The target was thioredoxin from Chlamydia pneumoniae.

Target sequence: MVKIISSENFDSFIASGLVLVDFFAEWCGPCRMLTPILENLAAELPHVTIGKINIDENSKPAETYEVSSIPTLILFKDGNEVARVVGLKDKEFLTNLINKHA

Starting minibinder sequence: DKEVEYLLERLRNLAPDAYEEIRKYLKSEKEIKEFLRFTVRFLKKKGLFESFIRTAKNNPSMRGIMFRSYFDFYLELKSQ

Structure prediction before any mutation:
Amino acid sequence: MVKIISSENFDSFIASGLVLVDFFAEWCGPCRMLTPILENLAAELPHVTIGKINIDENSKPAETYEVSSIPTLILFKDGNEVARVVGLKDKEFLTNLINKHA
Amino acid sequence: DKEVEYLLERLRNLAPDAYEEIRKYLKSEKEIKEFLRFTVRFLKKKGLFESFIRTAKNNPSMRGIMFRSYFDFYLELKSQ
Repeated sequence: MVKIISSENFDSFIASGLVLVDFFAEWCGPCRMLTPILENLAAELPHVTIGKINIDENSKPAETYEVSSIPTLILFKDGNEVARVVGLKDKEFLTNLINKHA
Repeated sequence: DKEVEYLLERLRNLAPDAYEEIRKYLKSEKEIKEFLRFTVRFLKKKGLFESFIRTAKNNPSMRGIMFRSYFDFYLELKSQ
């Protein structure tokens, strides 16, 4: 299940393990198209934790990581960014990306 | 079209950094209007037009990322 995160728990959420974060907003149509793909990945790949953060309500992490376009997915390993993807991607692309860094 | 002209004025006047970035790729006003027409049609198809307009009005700091996000989406679709 894709978890909802906020500015307050962002740092603890990404601190350990393999974590994929989806930066989104309600006005972003492509972001909506990505959500069901991420739910499938969360169900199929137990070794990654997947979260999403609304940048309209939680601007600080997007500022810190210089997110300038959404959707943006950032993959963290033990709190360190190891990959990022801008735009809508399919399940196969994201699965390969996640497994590359596992 | 009225909505395209509205967005063009918003982009030029209220998100000038995003406007200048977009002009690096879309050299004519006609091309920029084509991008904005796509954006209006997509937003309406998804029921997001009012939400987009309201956010851009209420959150000045979000205007750039909103236009850049849809521009990146537009470019990705055109490259297919």

All structures and binding effects described here were computed, not measured.

## Round 1

With L48->Y/Y70->W/F73->M/E76->L in place, the binder was predicted to bind far worse than the starting design, which remained the running best. Binder Y70 had hydrogen-bonded to the backbone of target W27 and G29 and, along with binder F73, covered target P30. The variant could not be placed reliably, so disruption of this patch was only a possible cause.

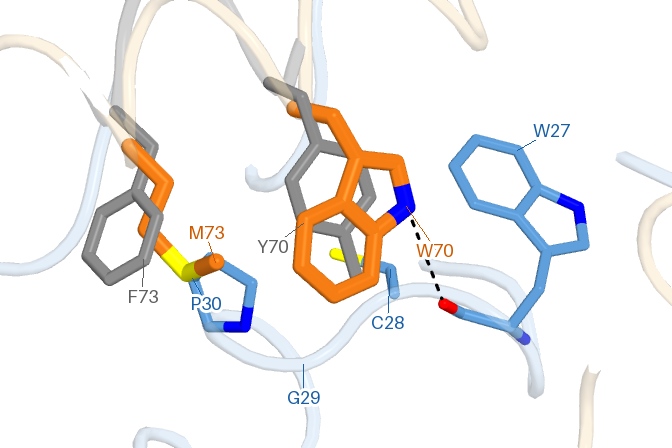
Y70->W/F73->M beside target W27, C28, G29 and P30, with old side chains in gray, new ones in orange and target residues in blue. Throughout, dashed lines are the polar contacts of just the one model drawn; some don't hold up in repeat predictions, and the text doesn't count them.

## Round 2

After L48->A/R68->E, affinity was expected to drop sharply, and neither change was kept. Alanine no longer reached target R32, against which the leucine had rested, and glutamate lost the arginine's hydrogen bond to the backbone of target S68. Either loss could have mattered.

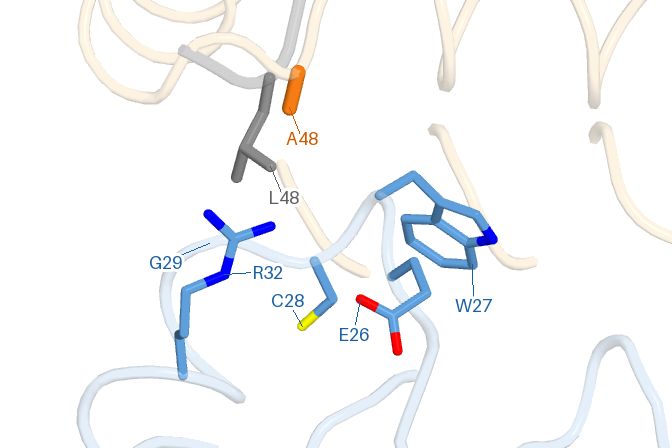
L48->A near target W27, G29 and R32.

## Round 3

The L43->A/S51->L/D72->K/E76->K variant's estimated affinity was close to that of the running best, which stayed in place. Binder L51 packed against target E26 and W27, and binder K76 against target L88. Binder K72 lay against target S69 and V86 but lacked the aspartate's hydrogen bond to that serine. The added packing may have offset the lost bond.

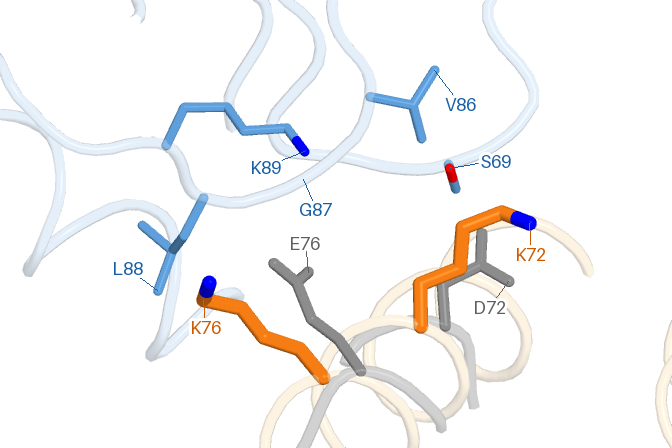
D72->K/E76->K with target S69, V86 and L88.

## Round 4

In the predictions, K46->E/F52->L/S69->Q/F73->I severely compromised binding, and the set was dropped. No dependable complex emerged. Binder S69 had nestled against target W27 and I70, hydrogen-bonding to the latter's backbone. Glutamine may have been too long for that spot, though the binder also lost the aromatic rings that positions 52 and 73 had laid on target W27 and P30.

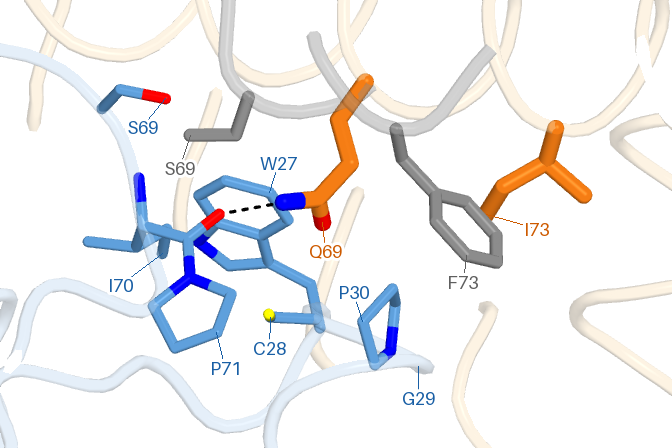
S69->Q/F73->I beside target W27, P30 and I70.

## Round 5

Modelled binding after L48->Y/S51->Y moved steeply downward, so the starting design stood. Binder Y48 met target G29 and R32 and hydrogen-bonded to the arginine, while binder Y51 lay against target E26 and W27. These apparent gains did not explain the result.

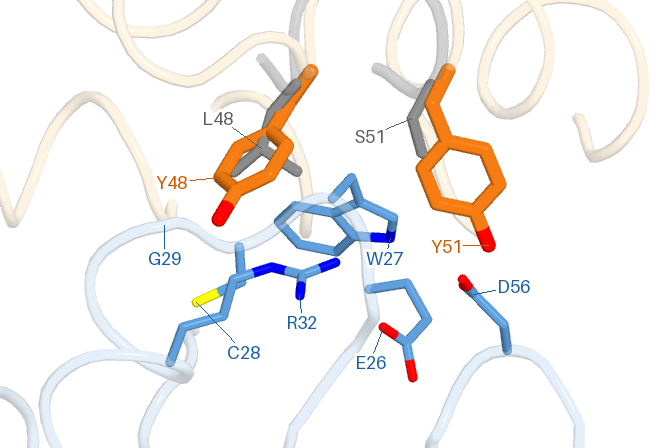
L48->Y/S51->Y with target E26, W27, G29 and R32.

## Round 6

With T55->Y/I65->T in place, predicted binding fell a long way, and the pair was discarded. Binder I65 had spanned target I55, V67, S68 and S69, whereas the smaller, more polar threonine met only target W27 and S68. Binder position 55 still touched target W27 as a tyrosine. Lost hydrophobic cover at position 65 was a plausible cause, although the tyrosine's bulk could also have contributed.

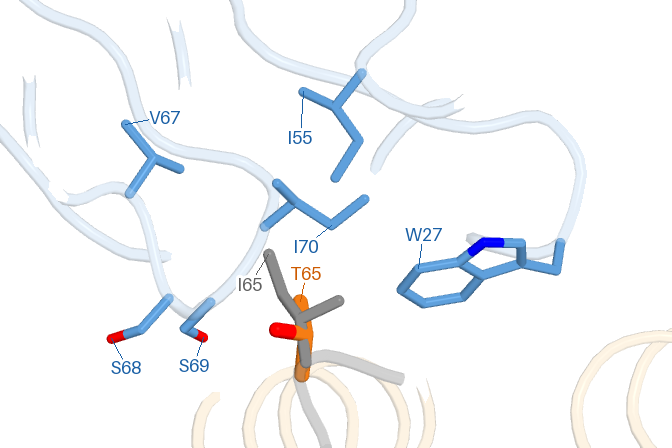
I65->T among target W27, I55, V67, S68 and S69.

## Round 7

Carrying R54->K/M62->R, the binder was predicted to bind about as well as the running best, and did not replace it. Binder position 54 had no lasting contact in either form. At position 62, methionine's packing against target W27 and I55 gave way to arginine's salt bridge with target D56 and hydrogen bond to the backbone of target I55. Polar contacts apparently made up for the nonpolar ones.

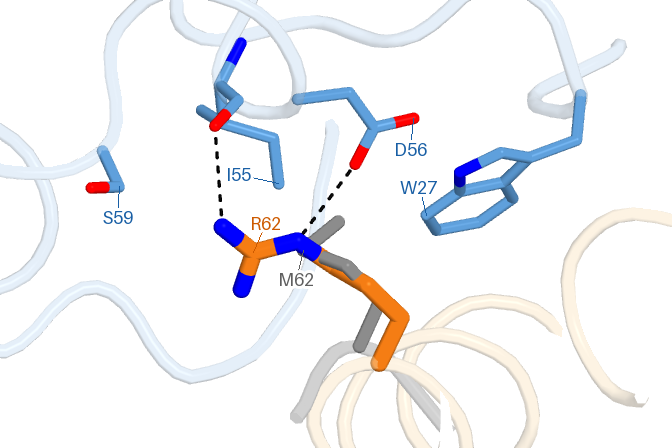
M62->R near target W27, I55 and D56.

## Round 8

Given F42->E/L43->V/F52->L/M66->I, affinity was expected to decrease greatly, and the changes were not carried forward. Binder F42 had covered target G29 and P30, a surface with little to offer a charged side chain, and glutamate made no stable contact. Binder L52 and I66 still reached target W27, but the unchanged binder R68 lost its hydrogen bond to the target backbone. The damage may have had several sources.

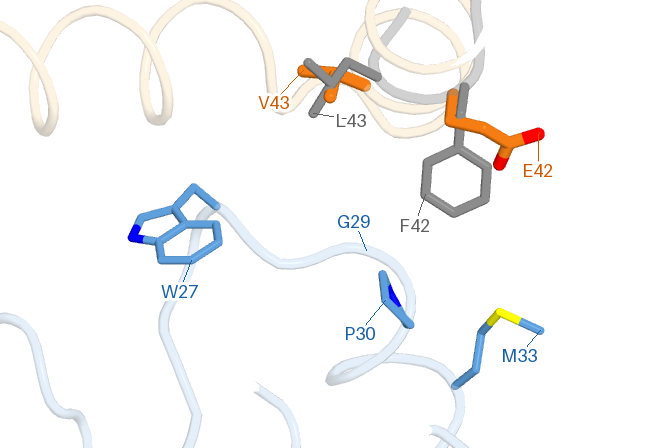
F42->E/L43->V beside target W27, G29, P30 and M33.

## Round 9

The F42->I/K46->T variant's affinity was estimated to be lower than that of the running best, and it was set aside. Isoleucine gave up the phenylalanine's contact with target G29 and P30, suggesting that hydrophobicity without the ring's reach was not enough. Binder T46, like the lysine before it, only grazed the target.

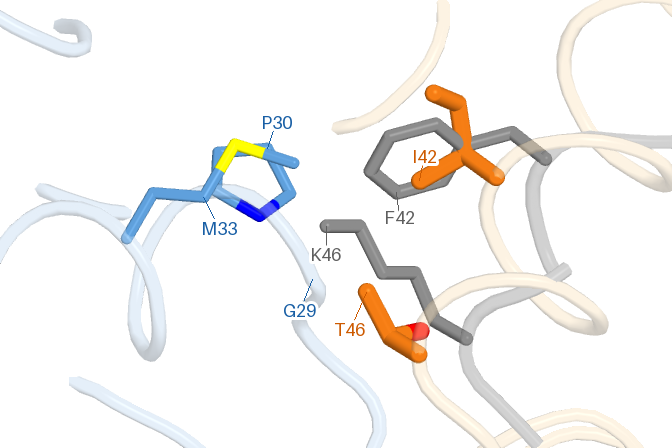
F42->I/K46->T with target G29, P30 and M33.

## Round 10

In the computation, F42->Y/L43->Y/R68->V/E76->K weakened binding drastically, leaving the running best as it was. The variant's placement was too uncertain to read contacts from. Valine's side chain could not have supplied the arginine's hydrogen bond to target S68, and the tyrosines may have fitted poorly. E76->K was a less likely culprit, having been part of the neutral set in round 3.

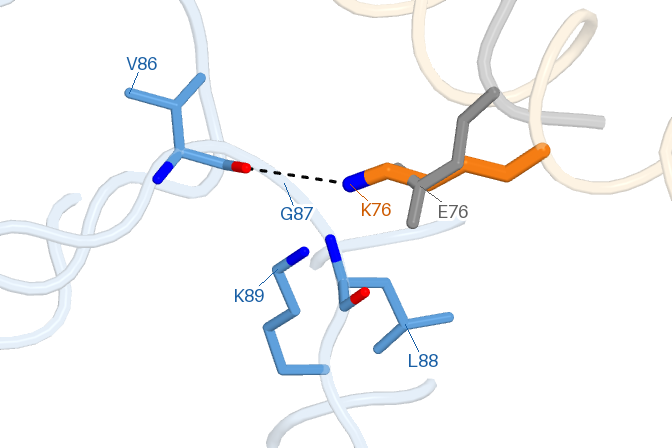
E76->K near target V86, G87, L88 and K89.

## Round 11

Per the model, L43->F/F52->L/I65->Q/M66->K sent binding far below the running best, and the set was rejected. No trustworthy bound structure was found. Binder F52 and M66 had packed against target W27, and binder I65 against a patch including target I55 and V67. Bringing an amide and a charge to these nonpolar surfaces was probably costly.

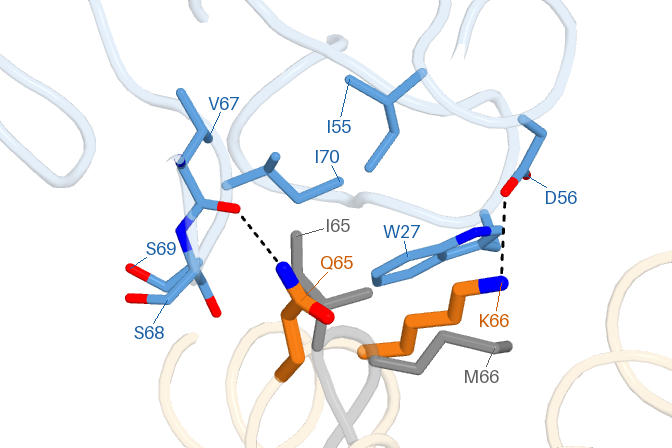
I65->Q/M66->K among target W27, I55 and V67.

## Round 12

With L48->S/T55->W in place, computed binding fell heavily, and the starting design again stood. The variant had no well-defined binding position. Serine may have been too short to replace leucine against target R32, and tryptophan too large for the threonine's place beside target W27.

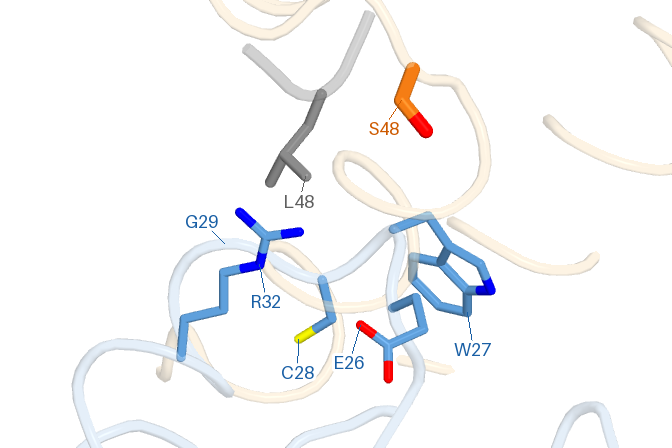
L48->S, with the variant overlaid on the earlier design's pose, near target W27, G29 and R32.

## Round 13

With K46->M/S61->K, the binder was predicted to bind better and became the running best. Binder K46 had only brushed target R32, whereas methionine settled against target G29. Removing a positive charge near the arginine while adding nonpolar contact offered a reasonable explanation. Binder position 61 made no persistent contact before or after, but its share could not be separated out.

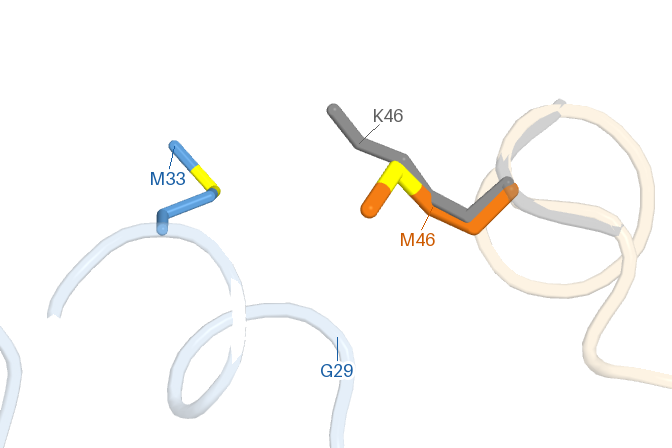
K46->M beside target G29 and M33.

## Round 14

On adding L14->G/K45->E/S69->T/D72->N, affinity was expected to increase, and this variant took over as the running best. Binder T69 retained the serine's packing against target W27 and I70 and its hydrogen bond to the I70 backbone. Binder N72 likewise retained the hydrogen bond to target S69, while binder positions 14 and 45 made no regular contact. Threonine's extra methyl may have tightened the fit, but the unchanged contacts left the gain unexplained.

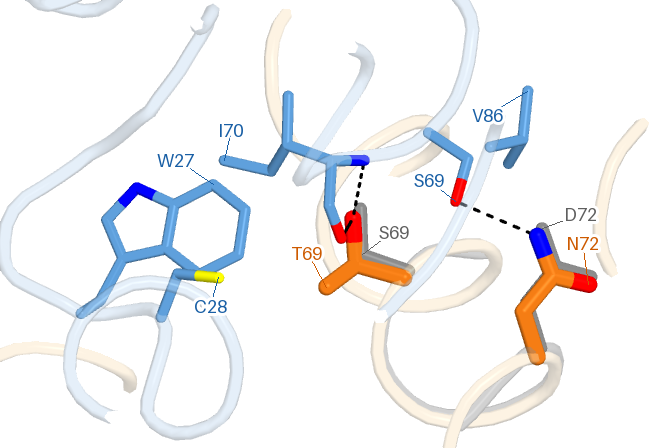
S69->T/D72->N with target W27, S69 and I70.

## Round 15

The L43->R/E76->D variant's estimated affinity was much lower than that of the new running best, and it was not kept. Both original residues had only skimmed the target. Elsewhere, however, binder F42 lost its packing against target P30 and binder F52 its packing against target W27, while binder K61 gained a salt bridge to target E63. The changes may have acted indirectly by unsettling those aromatic contacts.

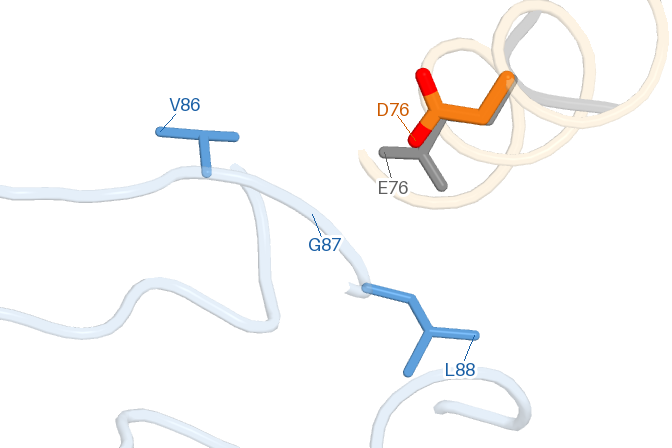
E76->D near target V86, G87 and L88.

## Round 16

In the model, L48->F/S51->A/R68->K/F73->K badly compromised binding, and the running best held. Binder F48 spread over target W27, C28, G29 and R32, and binder A51 met target W27. Against that, binder K68 lacked the hydrogen bond to target S68, binder K73 left target P30, and binder F42 came off target G29. These losses seemed to outweigh the new packing.

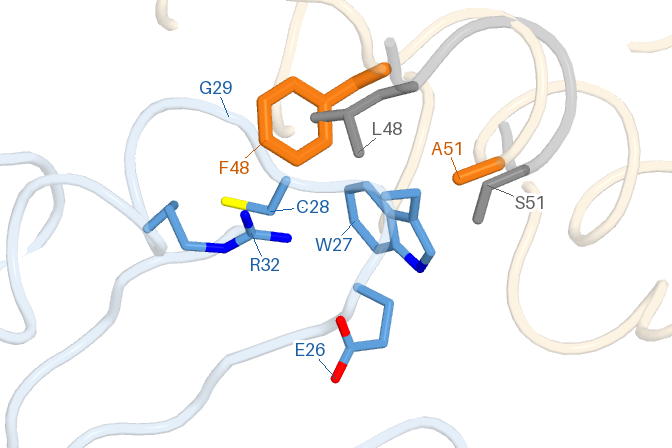
L48->F/S51->A beside target W27, C28, G29 and R32.

## Round 17

Predicted binding after L43->F/S51->Y/T55->V/T69->W moved sharply downward, and the changes were dropped. The complex could not be modelled with confidence. Tryptophan lacked the small hydroxyl-bearing shape that binder T69 had presented to target I70, and three new rings may have crowded target W27.

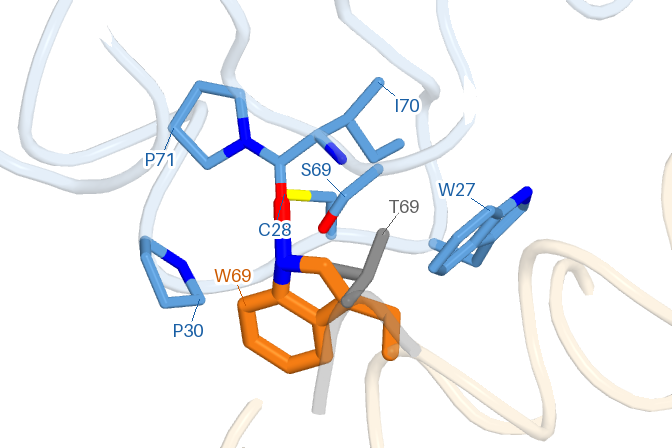
T69->W among target W27, P30, S69 and I70.

## The final design

The best design overall came from round 14. It carried L14->G/K45->E/K46->M/S61->K/S69->T/D72->N, was predicted to bind better than the start, and had a confidently modelled interface.

Final sequence: DKEVEYLLERLRNGAPDAYEEIRKYLKSEKEIKEFLRFTVRFLKEMGLFESFIRTAKNNPKMRGIMFRTYFNFYLELKSQ

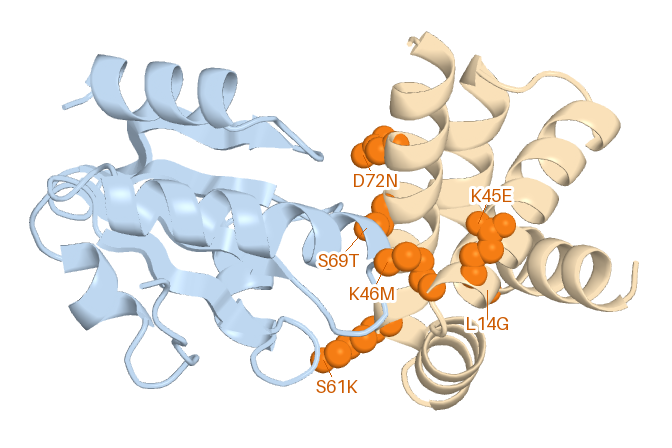
The whole final complex, with the target in pale blue, the binder in pale orange and side chains that differ from the start as orange spheres.

## What the predictions favored

The predictions favored close, largely nonpolar cover over target W27, G29 and P30. Binder F52, T55, I65, M66, T69 and Y70 surrounded the tryptophan, and the rings of binder F42, Y70 and F73 covered the proline. Binder M46 and L48 supplied uncharged packing against target R32, with the methionine also touching target G29 and hydrogen-bonding to the arginine through its own backbone. Binder M62 and I65 covered target I55, although an arginine at 62 that paired with target D56 did about as well.

Hydrogen bonds, mostly to the target's backbone, completed the interface. The favored binder side chains were arginine at 68 for target S68, a small hydroxyl residue at 69 for target I70, tyrosine at 70 for target W27 and G29, and asparagine or aspartate at 72 for target S69.

The predictions disfavored variants that replaced binder F42, L48, F52, T55, M66, R68, Y70 or F73, made position 65 polar, or put a long or bulky residue at 69. Extra contact from an aromatic ring at 48 never came with a predicted gain. Since every round combined changes, these cautions applied to the combinations tried and only tentatively to each position alone.